# Antibody design against a phosphopantetheine attachment site

The target is a phosphopantetheine attachment site from Pseudomonadota.

Target sequence: MSLIDTLQRHISTFISTEADLPADEIDLHSPLGALGVGSLLGTRLIGNLEEHFAVRLRPTLLFEHPSIAELASAVAGIVAGDQQKESAHV

Starting antibody Fv, numbered sequentially along each chain: VH: EVQLVQSGAEVKKPGSSVKVSCKASGYTFTKAFIHWVRQAPGQGLEWIGEIITKNDNTNYNQKFKDRATLTVDKSTSTAYMELSSLRSEDTAVYYCAREEFTEFGDQRKFIWGQGTLVTVSS VL: DIQMTQSPSSVSASVGDRVTITCKASQGILNFLAWYQQKPGKSPKLLIYAGHNLQSGVPSRFSDSGSGTDFTLTISSLQPEDFATYFCQQLYSYTSTFGGGTKVEIK

Every structure here, like every gain, loss or tie, is computed rather than measured.

## Heavy CDR1 and its neighbors

Does changing heavy Lys31 to Asn and heavy His35 to Gly raise or lower affinity?

Predicted affinity falls sharply. The old residues only graze the target, Lys31 at target Glu51 and His52, and His35 at target Arg56. The candidate cannot be placed reliably, so contacts cannot explain the loss.

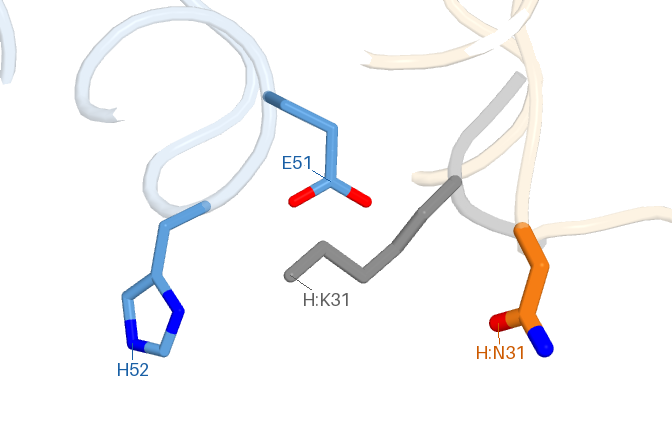
Heavy Lys31 (gray) to Asn (orange), overlaid on the earlier pose, with target Glu51 and His52 (blue). In every panel, a dashed line is a polar contact in that particular model; only those that persist from model to model count as bonds in the text.

Are heavy Asn55 to Arg and light Asn31 to Asp likely to strengthen or weaken binding?

Likely neither; predicted affinity holds, and the starting design remains the baseline. Heavy Arg55 keeps the hydrogen bond to target Ala54's backbone and adds a salt bridge to target Glu86, while light Asp31 gains hydrogen bonds around target Ser39. The cost of stripping water from charged groups may offset these additions.

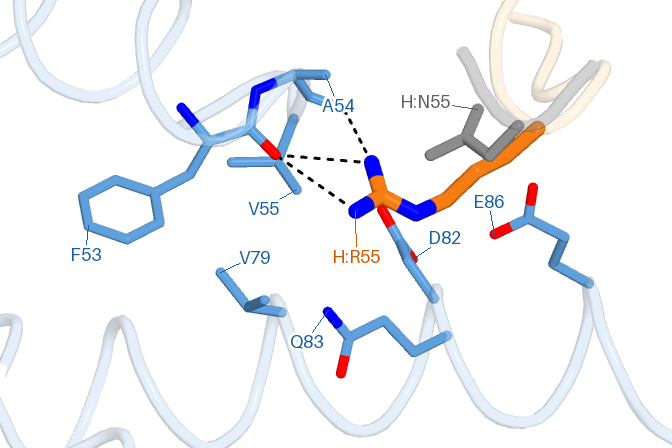
Heavy Asn55 to Arg, with target Phe53, Ala54, Asp82 and Glu86.

Suppose the changes are heavy Asn55 to Gln and heavy Phe101 to His. Is the binder poorer?

No, it is predicted to be about as good, and the baseline stays. Glutamine preserves the bond to target Ala54's backbone and also reaches target Asp82. Histidine keeps phenylalanine's contact with target Glu51 but not Gly47.

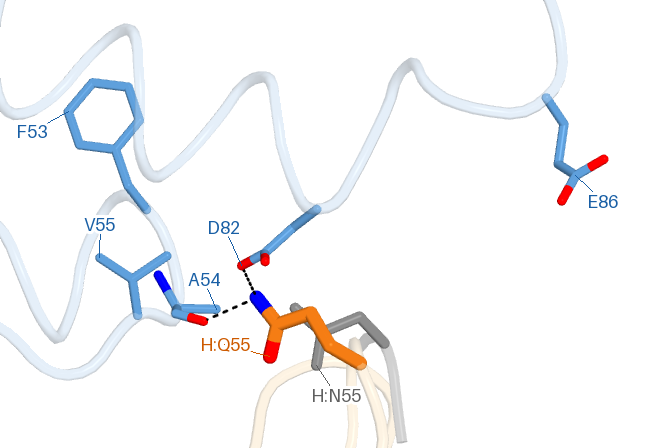
Heavy Asn55 to Gln, with target Ala54, Asp82 and Glu86.

With heavy Phe33 to Tyr and heavy Phe101 to Asp, does the candidate gain or lose affinity?

It loses predicted affinity. Tyrosine trades contact with target Ala54 for a hydrogen bond to target Glu50's backbone. Aspartate gives up the packing against target Gly47 and Glu51, perhaps because a short acid suits that acidic neighborhood poorly.

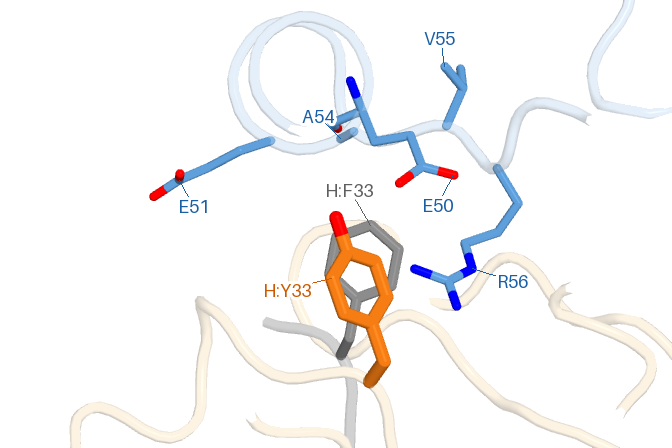
Heavy Phe33 to Tyr, with target Glu50, Ala54 and Arg56.

## The rim and the light-chain loops

Are heavy Phe104 to Asp and light Asn31 to Ile likely to help or hurt?

They are predicted to help binding, and both enter the baseline. Heavy Phe104 only brushes target Phe14, Glu18 and Asn48, as light Asn31 does target Leu40. Neither replacement makes a lasting contact, leaving the gain unexplained.

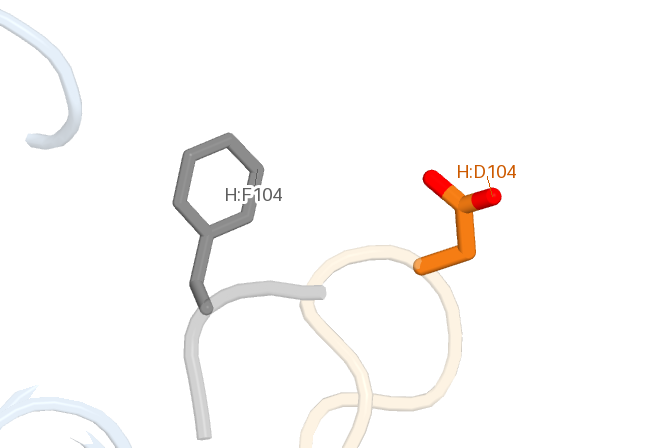
Heavy Phe104 to Asp, with the old binder overlaid on the new pose and no target residue near enough to draw.

Would heavy Asn55 to Thr with light Tyr92 to Ala make a poorer binder?

Yes, modelled binding weakens. Threonine loses the hydrogen bond to target Ala54's backbone that arginine and glutamine preserve, possibly for lack of reach. Alanine still meets target Pro59, but the antibody shifts, and either change could be responsible.

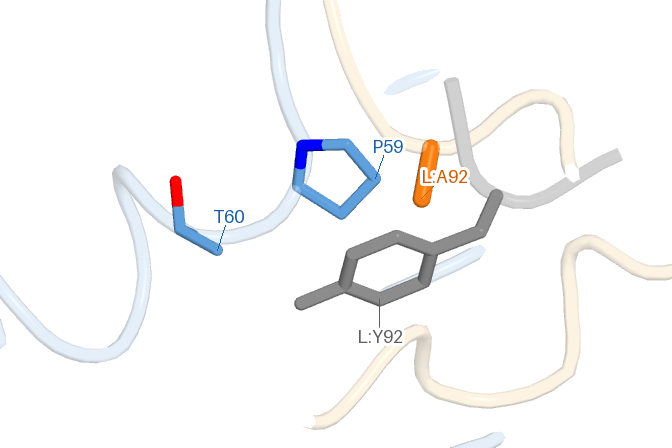
Light Tyr92 to Ala, with target Pro59 and Thr60.

Does affinity rise or fall with heavy Tyr27 to Phe and light Ser93 to Asp?

Computed affinity rises, and both changes are kept. Where serine merely skims target Pro59, aspartate forms a salt bridge with target Arg58, which light Tyr94 now also rests against. Heavy position 27 has no stable contact either way, so the charge pairing is the likelier cause, though it is not tested alone.

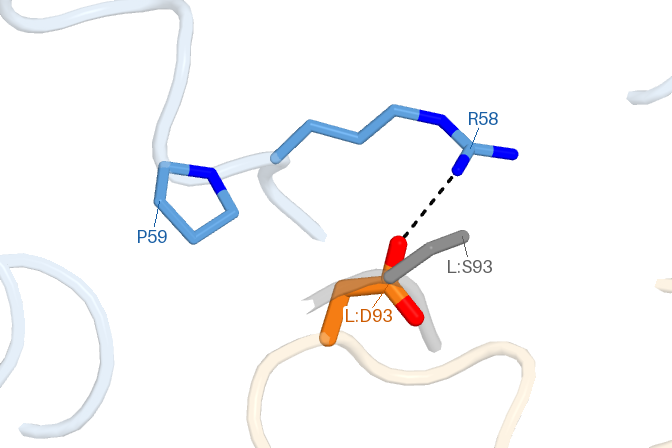
Light Ser93 to Asp, with target Arg58 and Pro59.

Is a candidate with heavy Asn57 to Glu and light Thr95 to Trp likely to gain or lose affinity?

It is expected to lose affinity. Asparagine lies against target Asp82, whereas glutamate brings a like charge near it and probably repels it. Tryptophan loses threonine's faint contact with target Arg58, and light Tyr92 leaves target Pro59.

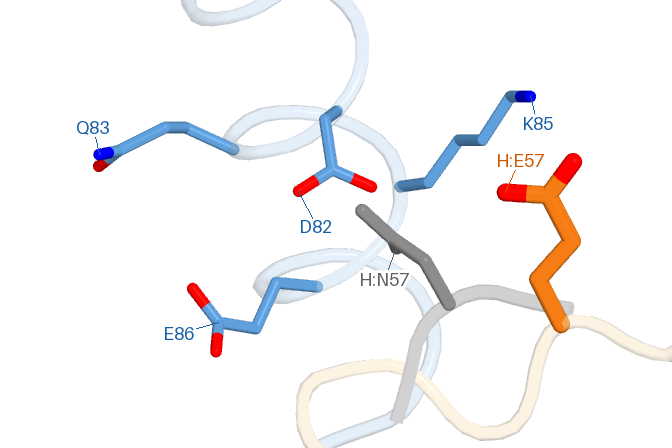
Heavy Asn57 to Glu, with target Asp82, Lys85 and Glu86.

Suppose heavy Thr58 to Asn and light Leu30 to Lys are present. Does binding suffer?

Yes, in the prediction it does. Heavy position 58 has no steady contact before or after. Lysine lies against target Phe63 instead of Ser39, and light Ile31 and Phe32 lose target Leu40, suggesting that leucine helps seat this loop.

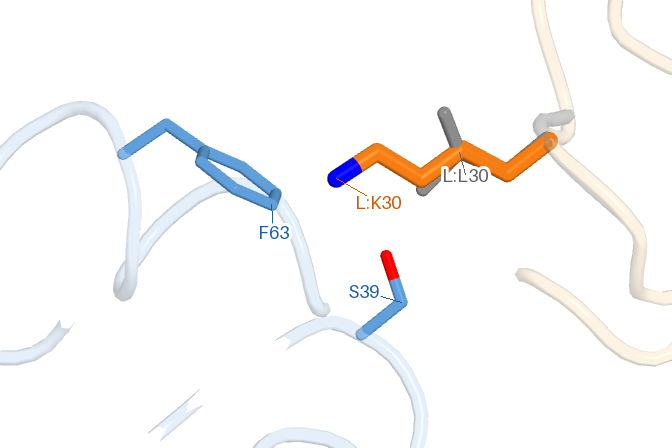
Light Leu30 to Lys, with the old binder overlaid on the new pose beside target Ser39 and Phe63.

## Target Arg56 and the surrounding loops

Do heavy Glu50 to Asn and heavy Thr58 to Asn raise or lower affinity?

They lower predicted affinity greatly. Neutral heavy Asn50 loses glutamate's salt bridge and packing with target Arg56, and the antibody shifts, while heavy Asn58's backbone bonds to target Lys85. The previous candidate also carries heavy Asn58 and suffers less, pointing to the lost salt bridge.

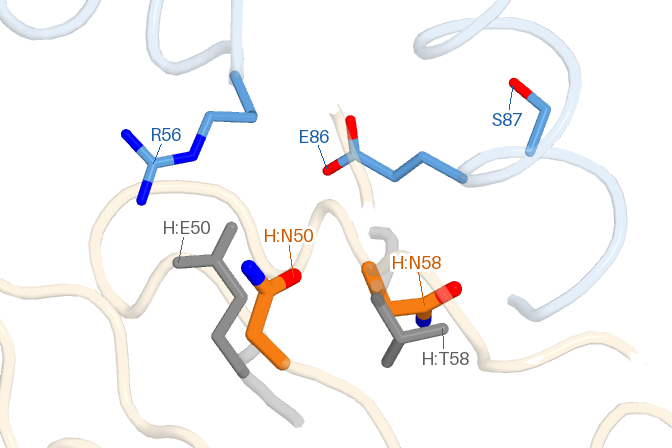
Heavy Thr58 to Asn and Glu50 to Asn, with target Arg56, Glu86 and Ser87.

Are heavy Phe101 to Ile and light Tyr94 to Leu likely to tighten or loosen binding?

They are predicted to loosen it. Isoleucine still meets target Gly47 and Glu51. Leucine keeps target Arg56 and Arg58 but loses Leu57, and the pose moves. Tyrosine's broad ring may fit this stretch better.

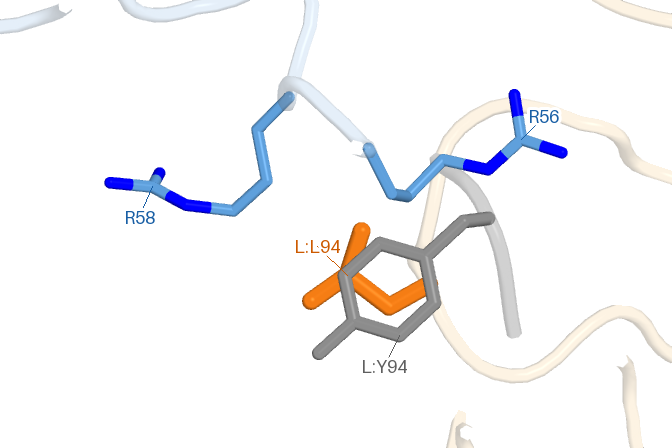
Light Tyr94 to Leu, with the old binder overlaid on the new pose beside target Arg56 and Arg58.

Would heavy Asn59 to Ser and heavy Asp104 to Gln leave a poorer binder?

Yes, computed affinity drops. Serine loses a glancing contact with target Arg56, while glutamine, like aspartate, only skirts target Arg44 and Asn48. Removing a negative charge near that arginine may matter, but such faint contacts explain little.

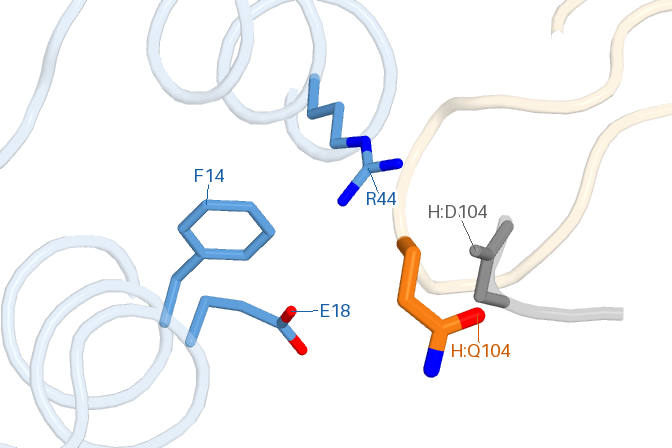
Heavy Asp104 to Gln, with target Phe14, Glu18 and Arg44.

With heavy Asn57 to Lys and light Phe32 to Val, is affinity gained or lost?

The prediction is a loss. Lysine turns packing against target Asp82 into a salt bridge, but the smaller valine surrenders most of phenylalanine's contact with target Leu40 and Thr43. The missing ring plausibly outweighs the new charge pair.

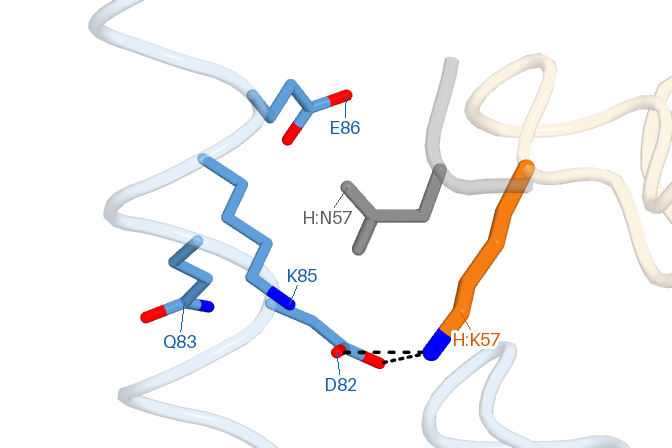
Heavy Asn57 to Lys, with target Asp82, Lys85 and Glu86.

Are heavy Ile52 to Arg and light Tyr94 to Phe likely to improve or impair binding?

Predicted binding is far weaker, and no reliable pose emerges. In the baseline, isoleucine sits against target Ala54 and Arg56, and tyrosine along target Arg56 to Arg58. A new arginine could crowd and repel target Arg56, though the lost tyrosine hydroxyl may also count.

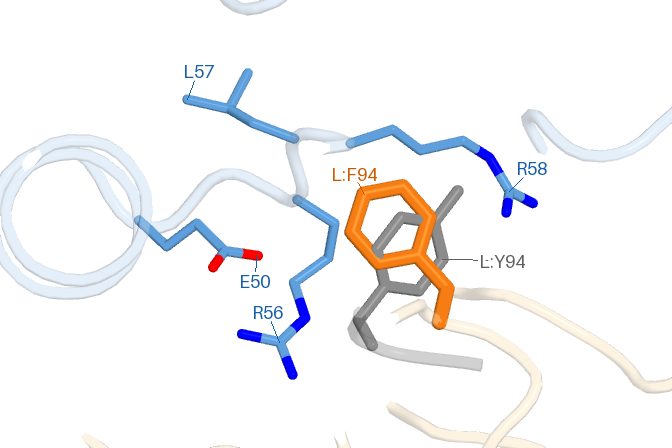
Light Tyr94 to Phe, overlaid on the earlier pose, with target Arg56, Leu57 and Arg58.

## Heavy CDR2 and CDR3 along the target's helices

Suppose the candidate carries heavy Ile52 to Trp and heavy Asp106 to Tyr. Is it a poorer binder?

Yes, it is predicted to be much poorer, and its placement is uncertain. Tyrosine cannot keep aspartate's salt bridge with target Arg44, and tryptophan, like arginine, may be too large for isoleucine's place against target Ala54 and Arg56.

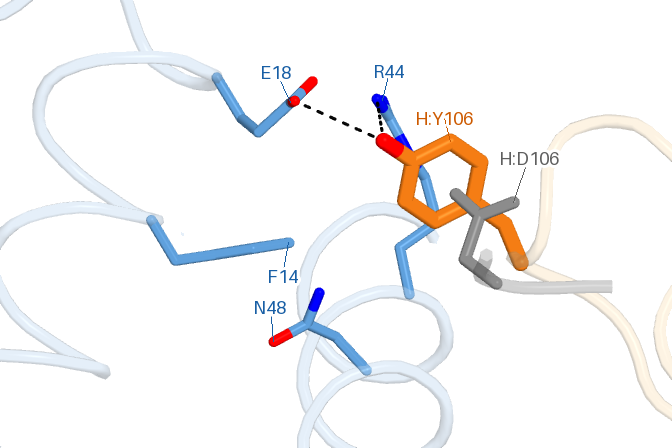
Heavy Asp106 to Tyr, with target Phe14, Glu18, Arg44 and Asn48.

Does affinity rise or fall with heavy Phe101 to Ile and heavy Gly105 to Trp?

Modelled affinity rises, and both changes join the baseline. Glycine hardly reaches the target, whereas tryptophan covers target Phe14, Arg44, Gly47 and Asn48 and hydrogen-bonds to target Glu51. Isoleucine makes less contact than phenylalanine, and heavy Asp106 loses its salt bridge, so tryptophan probably drives the gain.

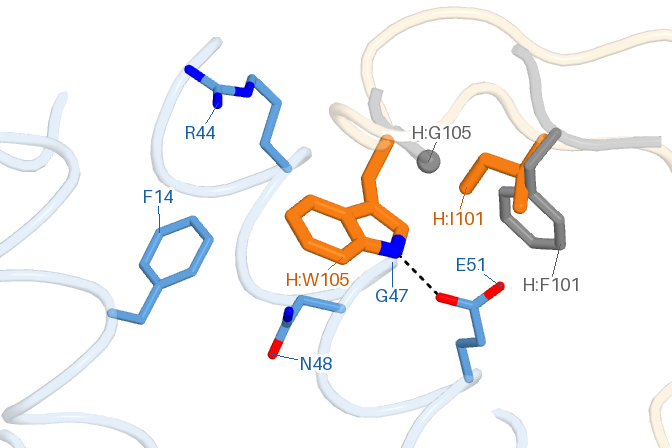
Heavy Gly105 to Trp and Phe101 to Ile, with the old binder overlaid on the new pose beside target Phe14, Arg44, Gly47, Asn48 and Glu51.

Are heavy Asn57 to Arg and heavy Trp105 to Gly likely to add or cost affinity?

They are expected to cost affinity. Arginine replaces a hydrogen bond to target Asp82's backbone with a salt bridge to its side chain, but nears the positive target Lys85. Glycine forfeits tryptophan's packing and hydrogen bond, and the antibody shifts, supporting the ring's importance.

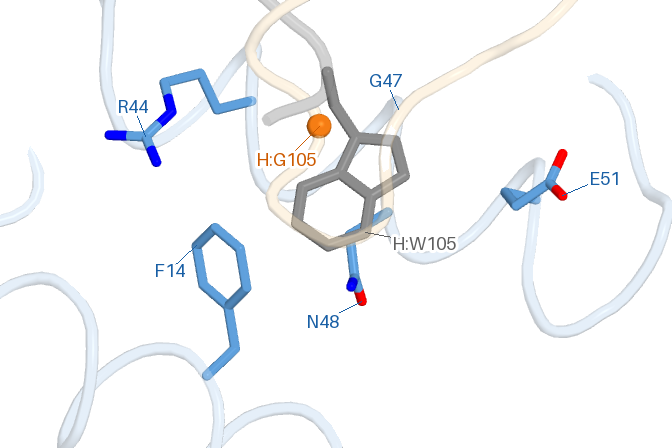
Heavy Trp105 to Gly, with target Phe14, Arg44, Asn48 and Glu51.

Would heavy Asn57 to Arg with light Phe32 to Tyr make a poorer binder?

No, the prediction is a better one, and both changes are kept. Arginine now leaves target Asp82, hydrogen-bonding to the backbone of target Ile78 and Val79 and resting on the latter. Exposed carbonyls at a helix end often suit a positive donor. Tyrosine keeps phenylalanine's contact with target Thr43; neither change is tested alone.

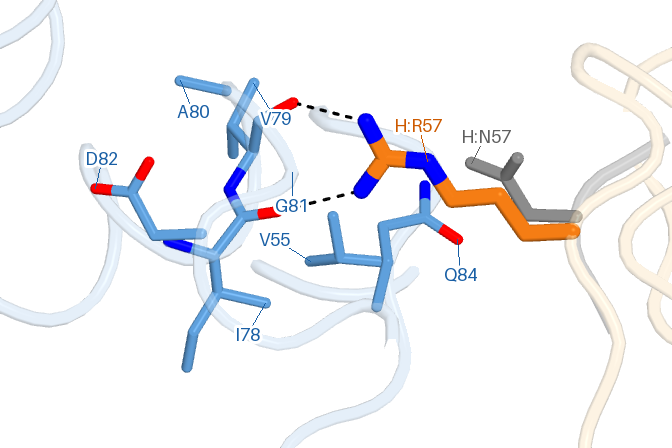
Heavy Asn57 to Arg, with target Ile78, Val79 and Asp82.

## The whole interface

This last candidate is the best overall, with a confidently modelled interface and far better predicted binding than the start. It carries heavy Phe27, Arg57, Ile101, Asp104 and Trp105, and light Ile31, Tyr32 and Asp93.

Final sequence: VH: EVQLVQSGAEVKKPGSSVKVSCKASGFTFTKAFIHWVRQAPGQGLEWIGEIITKNDRTNYNQKFKDRATLTVDKSTSTAYMELSSLRSEDTAVYYCAREEITEDWDQRKFIWGQGTLVTVSS VL: DIQMTQSPSSVSASVGDRVTITCKASQGILIYLAWYQQKPGKSPKLLIYAGHNLQSGVPSRFSDSGSGTDFTLTISSLQPEDFATYFCQQLYDYTSTFGGGTKVEIK

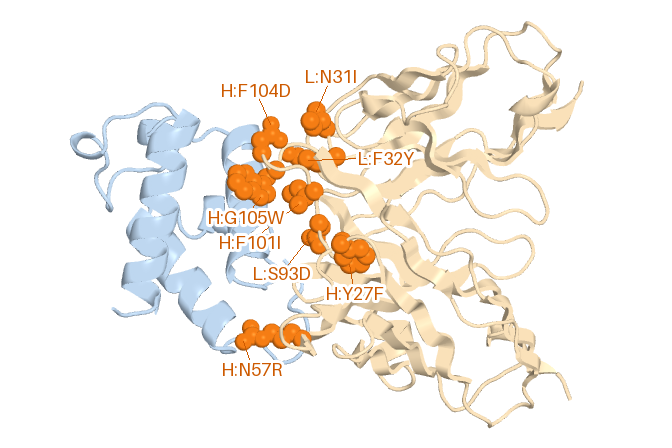
The final complex, with the target pale blue, the binder pale orange and the changed side chains as orange spheres.

The predictions favor acids facing the target's arginines: heavy Glu50 and Glu99 at target Arg56, and light Asp93 at target Arg58. They also favor aromatic packing, from heavy Trp105 beside target Gly47, light Tyr94 along target Arg56 to Arg58, and a ring at light position 32 against target Thr43. Heavy Ile52 and light Leu30 supply compact hydrophobic contacts, while heavy Asn55 and Arg57 donate hydrogen bonds to the target's backbone.

Because the changes come in pairs, single-position lessons remain inferences. The predictions disfavor bulk at heavy position 52, acids at heavy positions 57 and 101, and removing heavy Glu50 or the rings at heavy 105 and light 32 and 94. An added salt bridge at the rim does not ensure a predicted gain.